Side-chain preferences of a minibinder for an archease domain

The site on this archaeal archease domain-containing protein poses a mixed chemical problem. A binder has to cover a helical surface where a tryptophan lies among charged and small polar residues, while also accommodating a neighbouring strand and a histidine-bearing loop.

Target sequence: MASWSILPTTADVGFLAEGKDIVELFKMSSLALQSIRYGLTPENPMPWAEGENISFSISKTDREDRDLVAWLEEVNWLSESGSSIMRITDVSISDDQILSEGVRFEIGEIDPVIEIKAVTHHELEIGMKESEEGSNTVYWAKVILDV

Starting binder sequence: MTIPELKAEVDRLNRRIRRAARELERRGISSERLERLHRQWQRVKVDVQLASEEAAKNPSDKAAQQVLLLLQAQVRAASKFLREIAEALAQ

The 91-residue minibinder met the target with three helices. Its Ile17, Ala21, His38, Trp41 and Phe81 gathered around target Trp77, and its second helix ran past target Glu73 to His121 and His122. All structures and outcomes below came from a predictive model rather than measurement, and real binding may differ.

Variant 1. Thr2Ser/His38Ala/Lys45Arg/Gln74Tyr was far inferior to the starting design by the score. In helix 2, binder His38 had rested against target Trp77 and Lys45 had formed a salt bridge with target Glu73, whereas Thr2 and Gln74 had no lasting contacts. The variant could not be placed reliably, so the two interface mutations were only the likelier suspects.

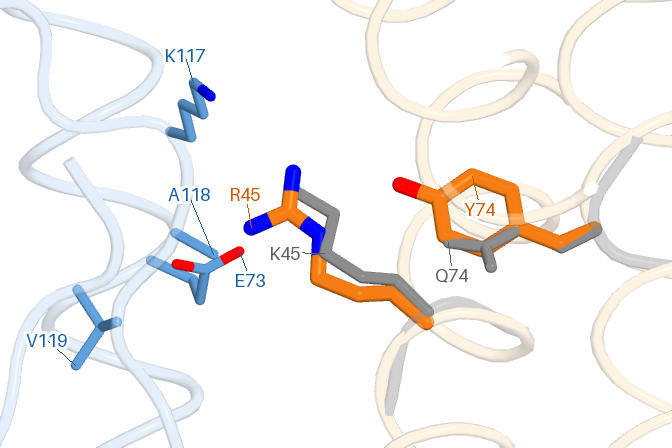
Lys45Arg and Gln74Tyr overlaid on the earlier pose, with old side chains in gray, new ones in orange, and target Glu73, Lys117, Ala118 and Val119 in blue. These views use one predicted model apiece and draw its polar contacts as dashes; some don't hold up in repeat predictions, and the text doesn't count them.

Variant 2. Glu25Phe, in helix 1, made the modelled interaction much stronger. The glutamate had touched target Ser81 and paired with Arg104. Phenylalanine gave up the salt bridge and lay against target Ser81, Gly82 and Arg104. Serine and glycine leave a helix surface open, which probably suited a broad, flat ring. This variant became the best design so far.

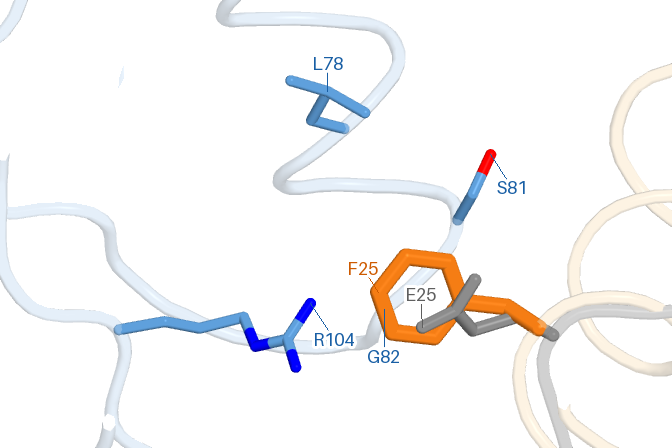
Glu25Phe beside target Leu78, Ser81, Gly82 and Arg104.

Variant 3. With Arg18Lys/Phe25Glu/His38Ala/Val46Glu, the modelled interaction became much weaker than that of the best design so far. No dependable pose emerged. Removing Phe25 plausibly explained part of the loss, but the variant also altered the binder's salt bridge to target Glu115, removed a ring beside Trp77 and put a charge where valine had met His121.

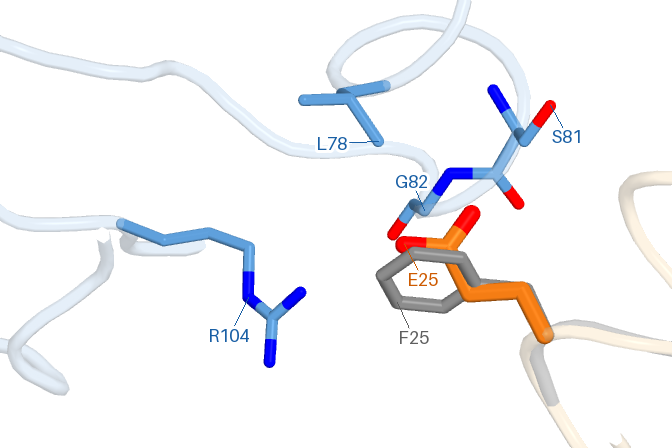
Phe25Glu overlaid on the earlier pose, near target Leu78, Ser81, Gly82 and Arg104.

Variant 4. Gln49Tyr, in helix 2, proved far inferior by the score. Glutamine had hydrogen-bonded to target His121 and the backbone of Val119. Tyrosine instead lay along target Thr120, His121 and His122, bonding to the side chain and backbone of His122, while binder Leu50 lost contact with target Arg66. Despite its new contacts, the ring may have been too bulky to let the helix seat as before.

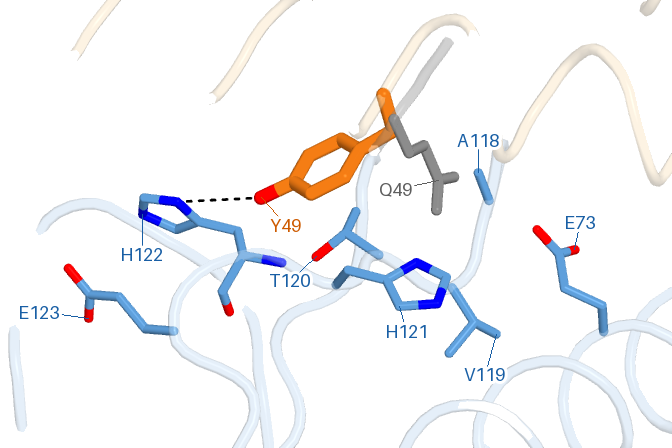
Gln49Tyr with target Val119, Thr120, His121 and His122.

Variant 5. Phe25Gln weakened the modelled interaction greatly. Glutamine still reached target Ser81 and Gly82 but not Arg104, and binder Arg15 came near the like charge of target Lys117. Since the neutral amide fared poorly, as glutamate had, the advantage of phenylalanine seemed to lie in its large nonpolar surface more than in the removal of a charge.

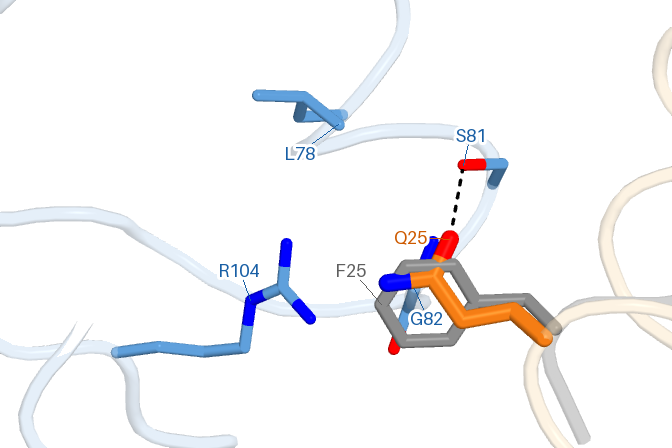
Phe25Gln beside target Leu78, Ser81, Gly82 and Arg104.

Variant 6. Gln49Ser left the modelled interaction essentially unchanged. Serine exchanged the hydrogen bond to the backbone of target Val119 for one to the backbone of His121 and kept a bond to that histidine's side chain, although binder Val46 no longer touched it. A small polar residue thus appeared sufficient here. The mutation was not adopted in this step.

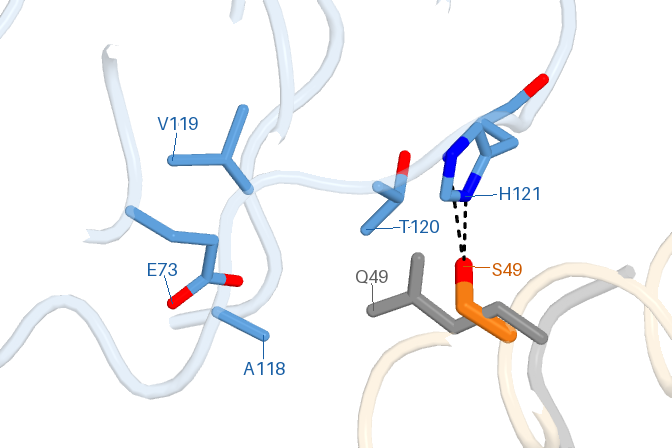
Gln49Ser with target Val119, Thr120 and His121.

Variant 7. By the score, Ile17Trp/Gln42Tyr/Lys45Arg/Gln49Thr was far inferior. Binder Ile17 had leaned on target Trp77, Gln42 had grazed Glu73 and Trp77, and Lys45 and Gln49 had supplied a salt bridge and hydrogen bonds. Enlarging three side chains at once may have crowded the interface, but the predicted placement was too uncertain to show this.

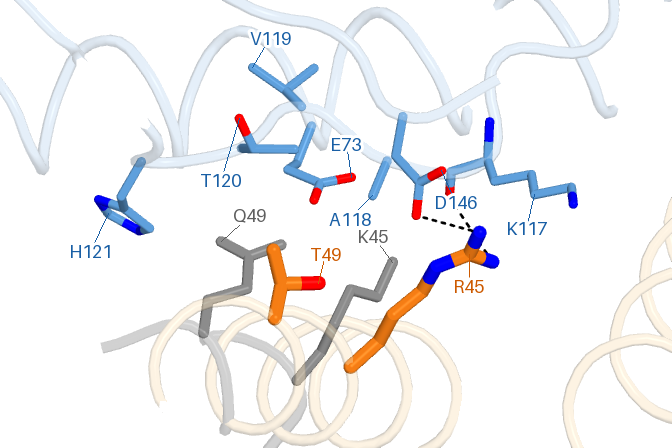
Gln49Thr and Lys45Arg with target Glu73, Lys117, Val119, His121 and Asp146.

Variant 8. Lys45His produced a much weaker modelled interaction. The salt bridge to target Glu73 gave way to a hydrogen bond, and a new bond from binder Gln42 to target Glu74 did not compensate. Histidine is shorter than lysine and mostly uncharged at neutral pH, which suggested that this acidic spot favored lysine's charge, its reach or both.

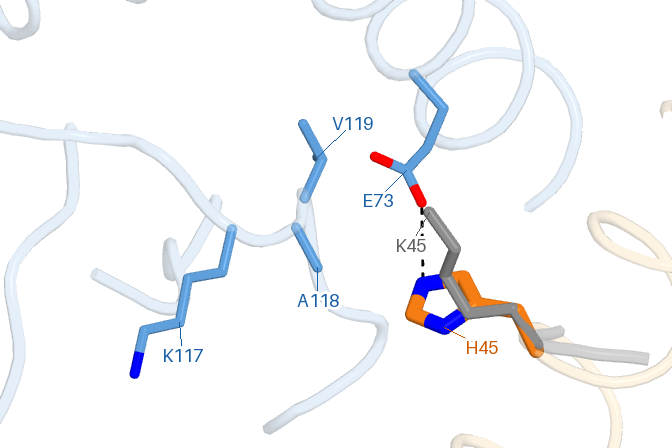
Lys45His with target Glu73, Lys117, Ala118 and Val119.

Variant 9. Arg18Lys/Arg39Pro/Val46Arg/Glu53Gly was inferior by a wide margin in the score. The binder shifted on the target. Its Lys18 paired with target Glu80 as well as Glu115, Arg46 touched His121 as valine had, and Gly53 lost the contacts with His122. Position 39 had no stable partner before or after. Proline and glycine both tend to destabilize helices and may have disturbed helix 2, although no mutation was isolated.

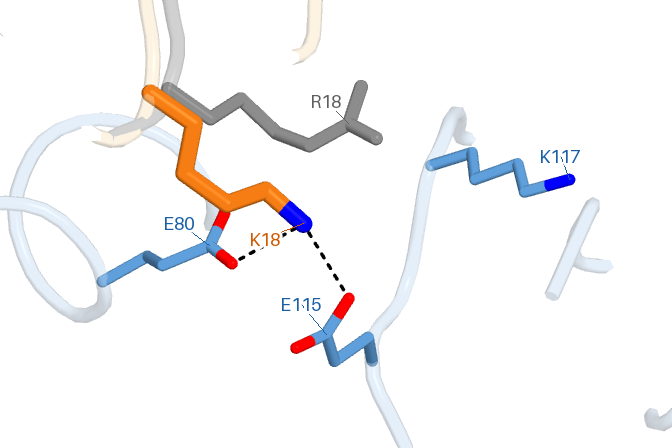
Arg18Lys with target Glu80, Glu115 and Lys117.

Variant 10. Ile17Met/Gln42Tyr/Lys45Arg/Phe81Ile made the modelled interaction far weaker. Binder Ile17 and Phe81, from helices 1 and 3, had both bordered target Trp77, and no trustworthy pose showed what their replacements did. Lys45Arg also featured in variants 1 and 7, which likewise could not be placed, but the accompanying mutations left its role unproven.

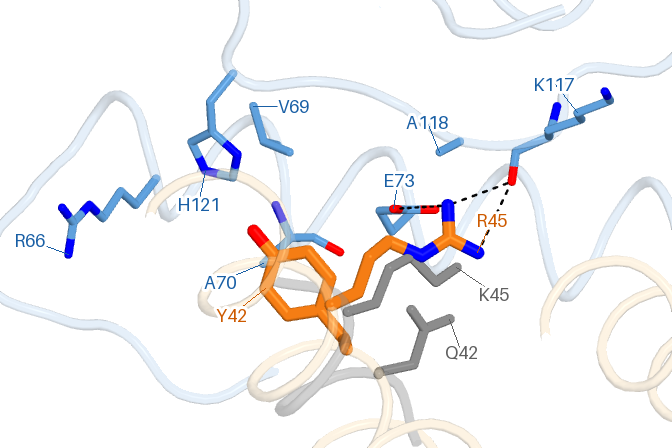
Lys45Arg and Gln42Tyr with target Val69, Ala70, Glu73 and Lys117.

Variant 11. Arg22Lys/Arg43Ala/Gln49Ser/Ser79Thr was superior by the score. Binder Lys22 kept arginine's salt bridge to target Glu80 and contact with Ser81, and added packing against Glu80. Ser49 bonded to target His121 but not Val119, and binder positions 43 and 79 remained without stable contacts. Elsewhere, binder His38 gained a hydrogen bond to target Trp77, and Val46 parted from His121. No single mutation could be credited, and all four were carried forward.

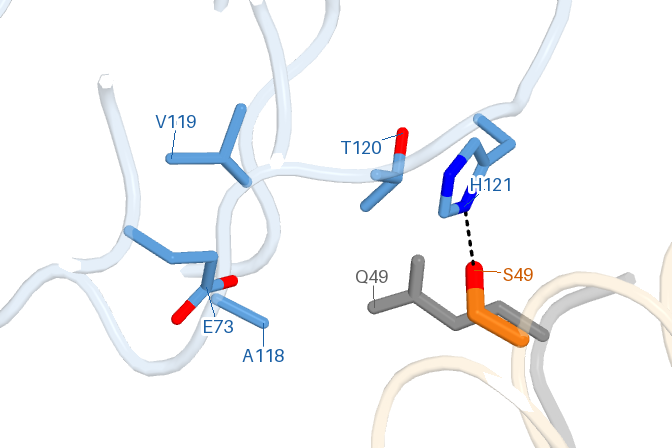
Gln49Ser near target Glu73, Val119, Thr120 and His121.

Variant 12. The reversion Ser49Gln scored about level with the new best design so far. Glutamine kept the bond to target His121 and added one to its backbone. Binder Val46 regained contact with that histidine, while His38 lost its bond to target Trp77. As in variant 6, the two polar residues seemed interchangeable, and serine was retained.

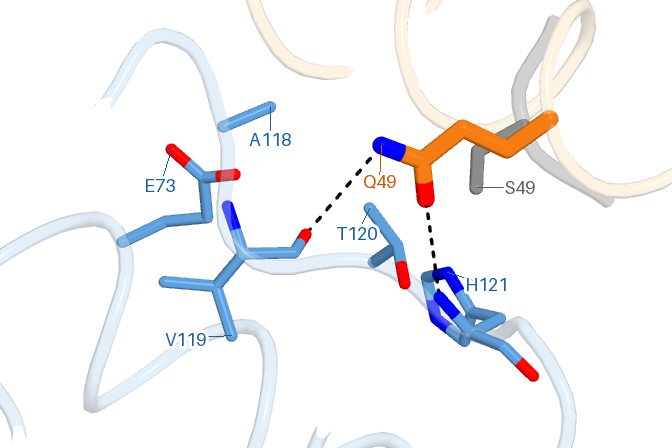
Ser49Gln near target Glu73, Val119, Thr120 and His121.

Variant 13. After Phe25Leu, the modelled interaction was much weaker. In the best design so far, the ring spanned target Trp77, Leu78, Ser81 and Gly82, whereas leucine reached only Gly82. Hydrophobicity alone was apparently insufficient. Together with the glutamate and glutamine results, this pointed to a need for the breadth of an aromatic ring.

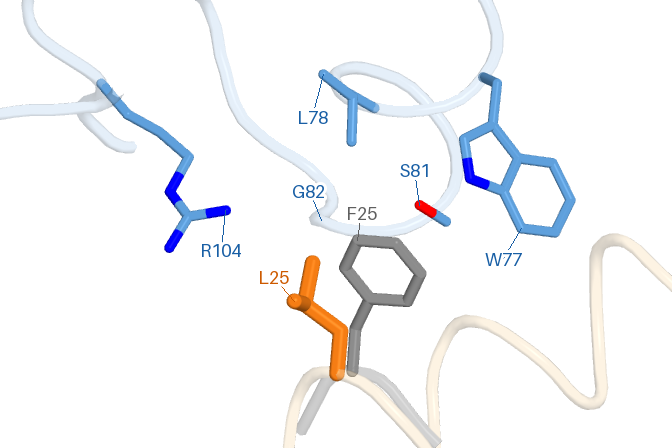
Phe25Leu beside target Trp77, Leu78, Ser81 and Gly82.

Variant 14. Glu53Ala, in helix 2, strengthened the modelled interaction. A hydrogen bond to target His122 was replaced by packing against His121. Along the same helix, binder Gln42 bonded to the backbone of target Glu73, Lys45 settled against that glutamate, and the backbone of Ala43 bonded to target Arg66. A small, helix-favoring residue may have allowed closer seating, whereas the glycine in variant 9 offered neither a methyl group nor helix support. Ala53 was carried forward.

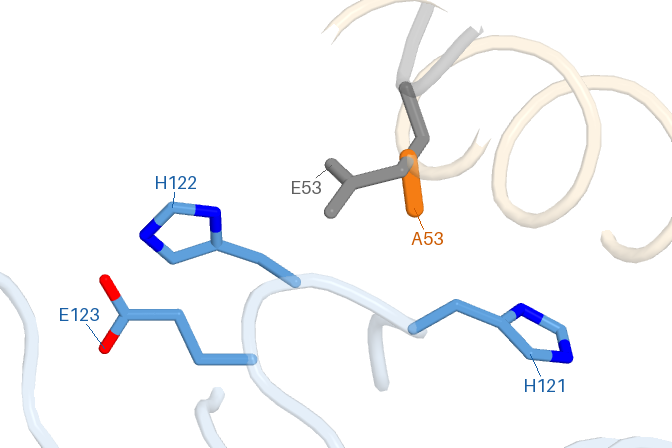
Glu53Ala with target His121, His122 and Glu123.

Variant 15. His38Tyr/Trp41Tyr/Leu50Thr/Glu54Leu came out far inferior by the score. Binder Tyr38 stayed against target Trp77 but moved its hydrogen bond to Glu74, and Tyr41 only grazed the Trp77 that tryptophan had packed against. Thr50 held target His121 but lost leucine's contacts with Arg63 and Arg66, and Leu54 gave up a salt bridge to Arg63. The recently gained bonds from binder Gln42 and Ala43 also disappeared. These losses probably outweighed new contacts with target Glu74 and Asp146.

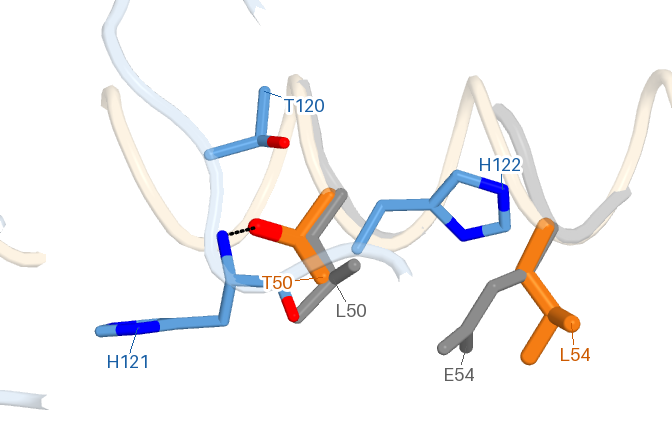
Leu50Thr and Glu54Leu near target Thr120, His121 and His122, with the old binder overlaid on the new pose.

Variant 16. Ala21Gly, in helix 1, made little difference to the score. Alanine's methyl group had rested on target Trp77, while glycine only brushed Trp77 and Ser81. Binder Lys22 gained packing against target Glu80, and His38 switched its hydrogen bond from target Trp77 to Glu74. These adjustments may have offset a small loss. Alanine was kept.

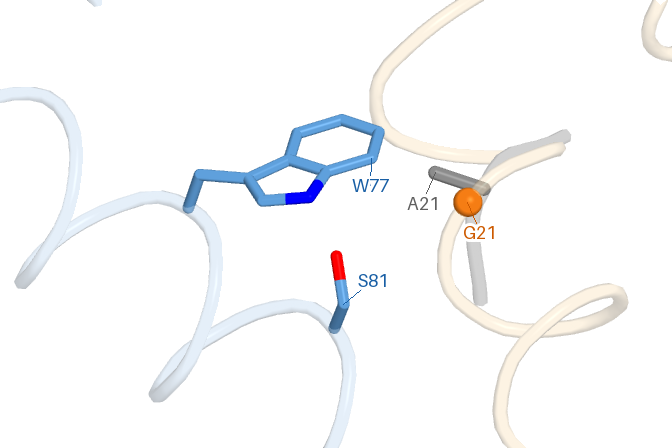
Ala21Gly beside target Trp77 and Ser81.

Variant 17. The modelled interaction held steady with the reversion Ala43Arg. The hydrogen bond to target Arg66 persisted, as was reasonable for one made by the binder's backbone, although binder Val46 lost touch with target Val69. Ala43 stayed. With this reversion and Ser49Gln both neutral, the gain in variant 11 may have come from its other mutations or from the combination.

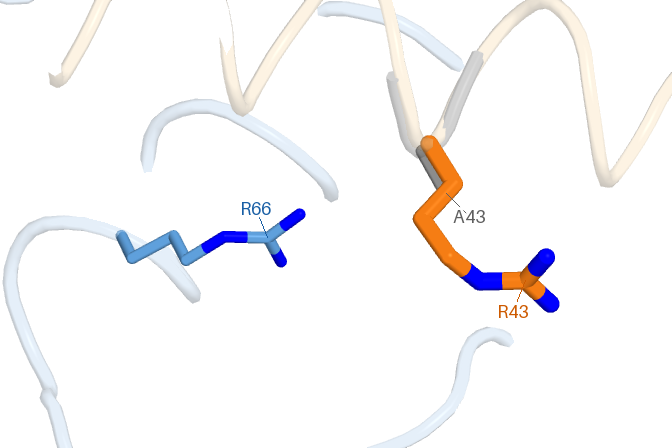
Ala43Arg with target Arg66.

Variant 18. His38Tyr alone was neither clearly superior nor inferior by the score. Tyrosine traded the hydrogen bond to target Trp77 for one to Glu74 and packed against both. Binder Lys22 and Arg39 gained salt bridges to target Glu80 and Glu74, respectively, while Lys45 and Val46 lost packing against target Glu73 and Val69. Histidine was retained. The loss in variant 15 therefore probably depended on the mutations at binder positions 41, 50 or 54.

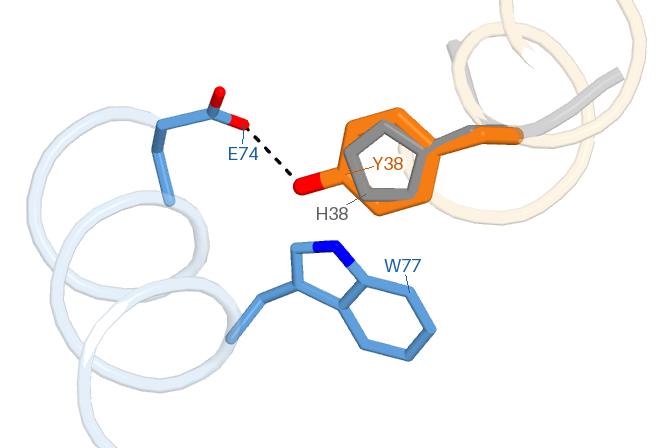
His38Tyr with target Glu74 and Trp77.

The best design overall was variant 14, which differed from the start by Arg22Lys/Glu25Phe/Arg43Ala/Gln49Ser/Glu53Ala/Ser79Thr. It was far superior to the start by the score, and its interface was predicted with confidence.

Final binder sequence: MTIPELKAEVDRLNRRIRRAAKELFRRGISSERLERLHRQWQAVKVDVSLASAEAAKNPSDKAAQQVLLLLQAQVRAATKFLREIAEALAQ

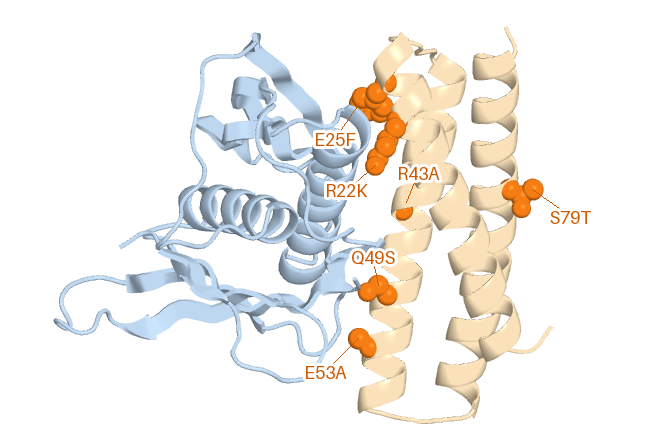
The final complex, with the target in pale blue, the binder in pale orange and side chains that differ from the start as orange spheres.

On the target's helical surface, the predictions favored broad nonpolar coverage. The clearest preference was for phenylalanine at binder position 25, lying across target Trp77, Leu78, Ser81 and Gly82. Binder Ile17, Ala21, His38, Trp41 and Phe81 completed the enclosure of Trp77, with glycine tolerated at 21 and tyrosine at 38. Charge pairing flanked this cluster, most clearly between binder Lys45 and target Glu73. Binder Arg18, Asp47 and Glu54 also paired with target Glu115, Arg66 and Arg63, respectively, although none was tested alone.

Toward the histidine loop, the predictions favored compact side chains, namely serine or glutamine at binder position 49 to hydrogen-bond with target His121, and alanine at 53 to rest against it. Binder Val46 and Leu50 supplied nonpolar packing alongside. The predictions disfavored glutamate, glutamine or leucine at 25, histidine at 45 and tyrosine at 49. Less certainly, they also argued against placing proline or glycine in helix 2 and against changing several interface residues around target Trp77 and Glu73 at once.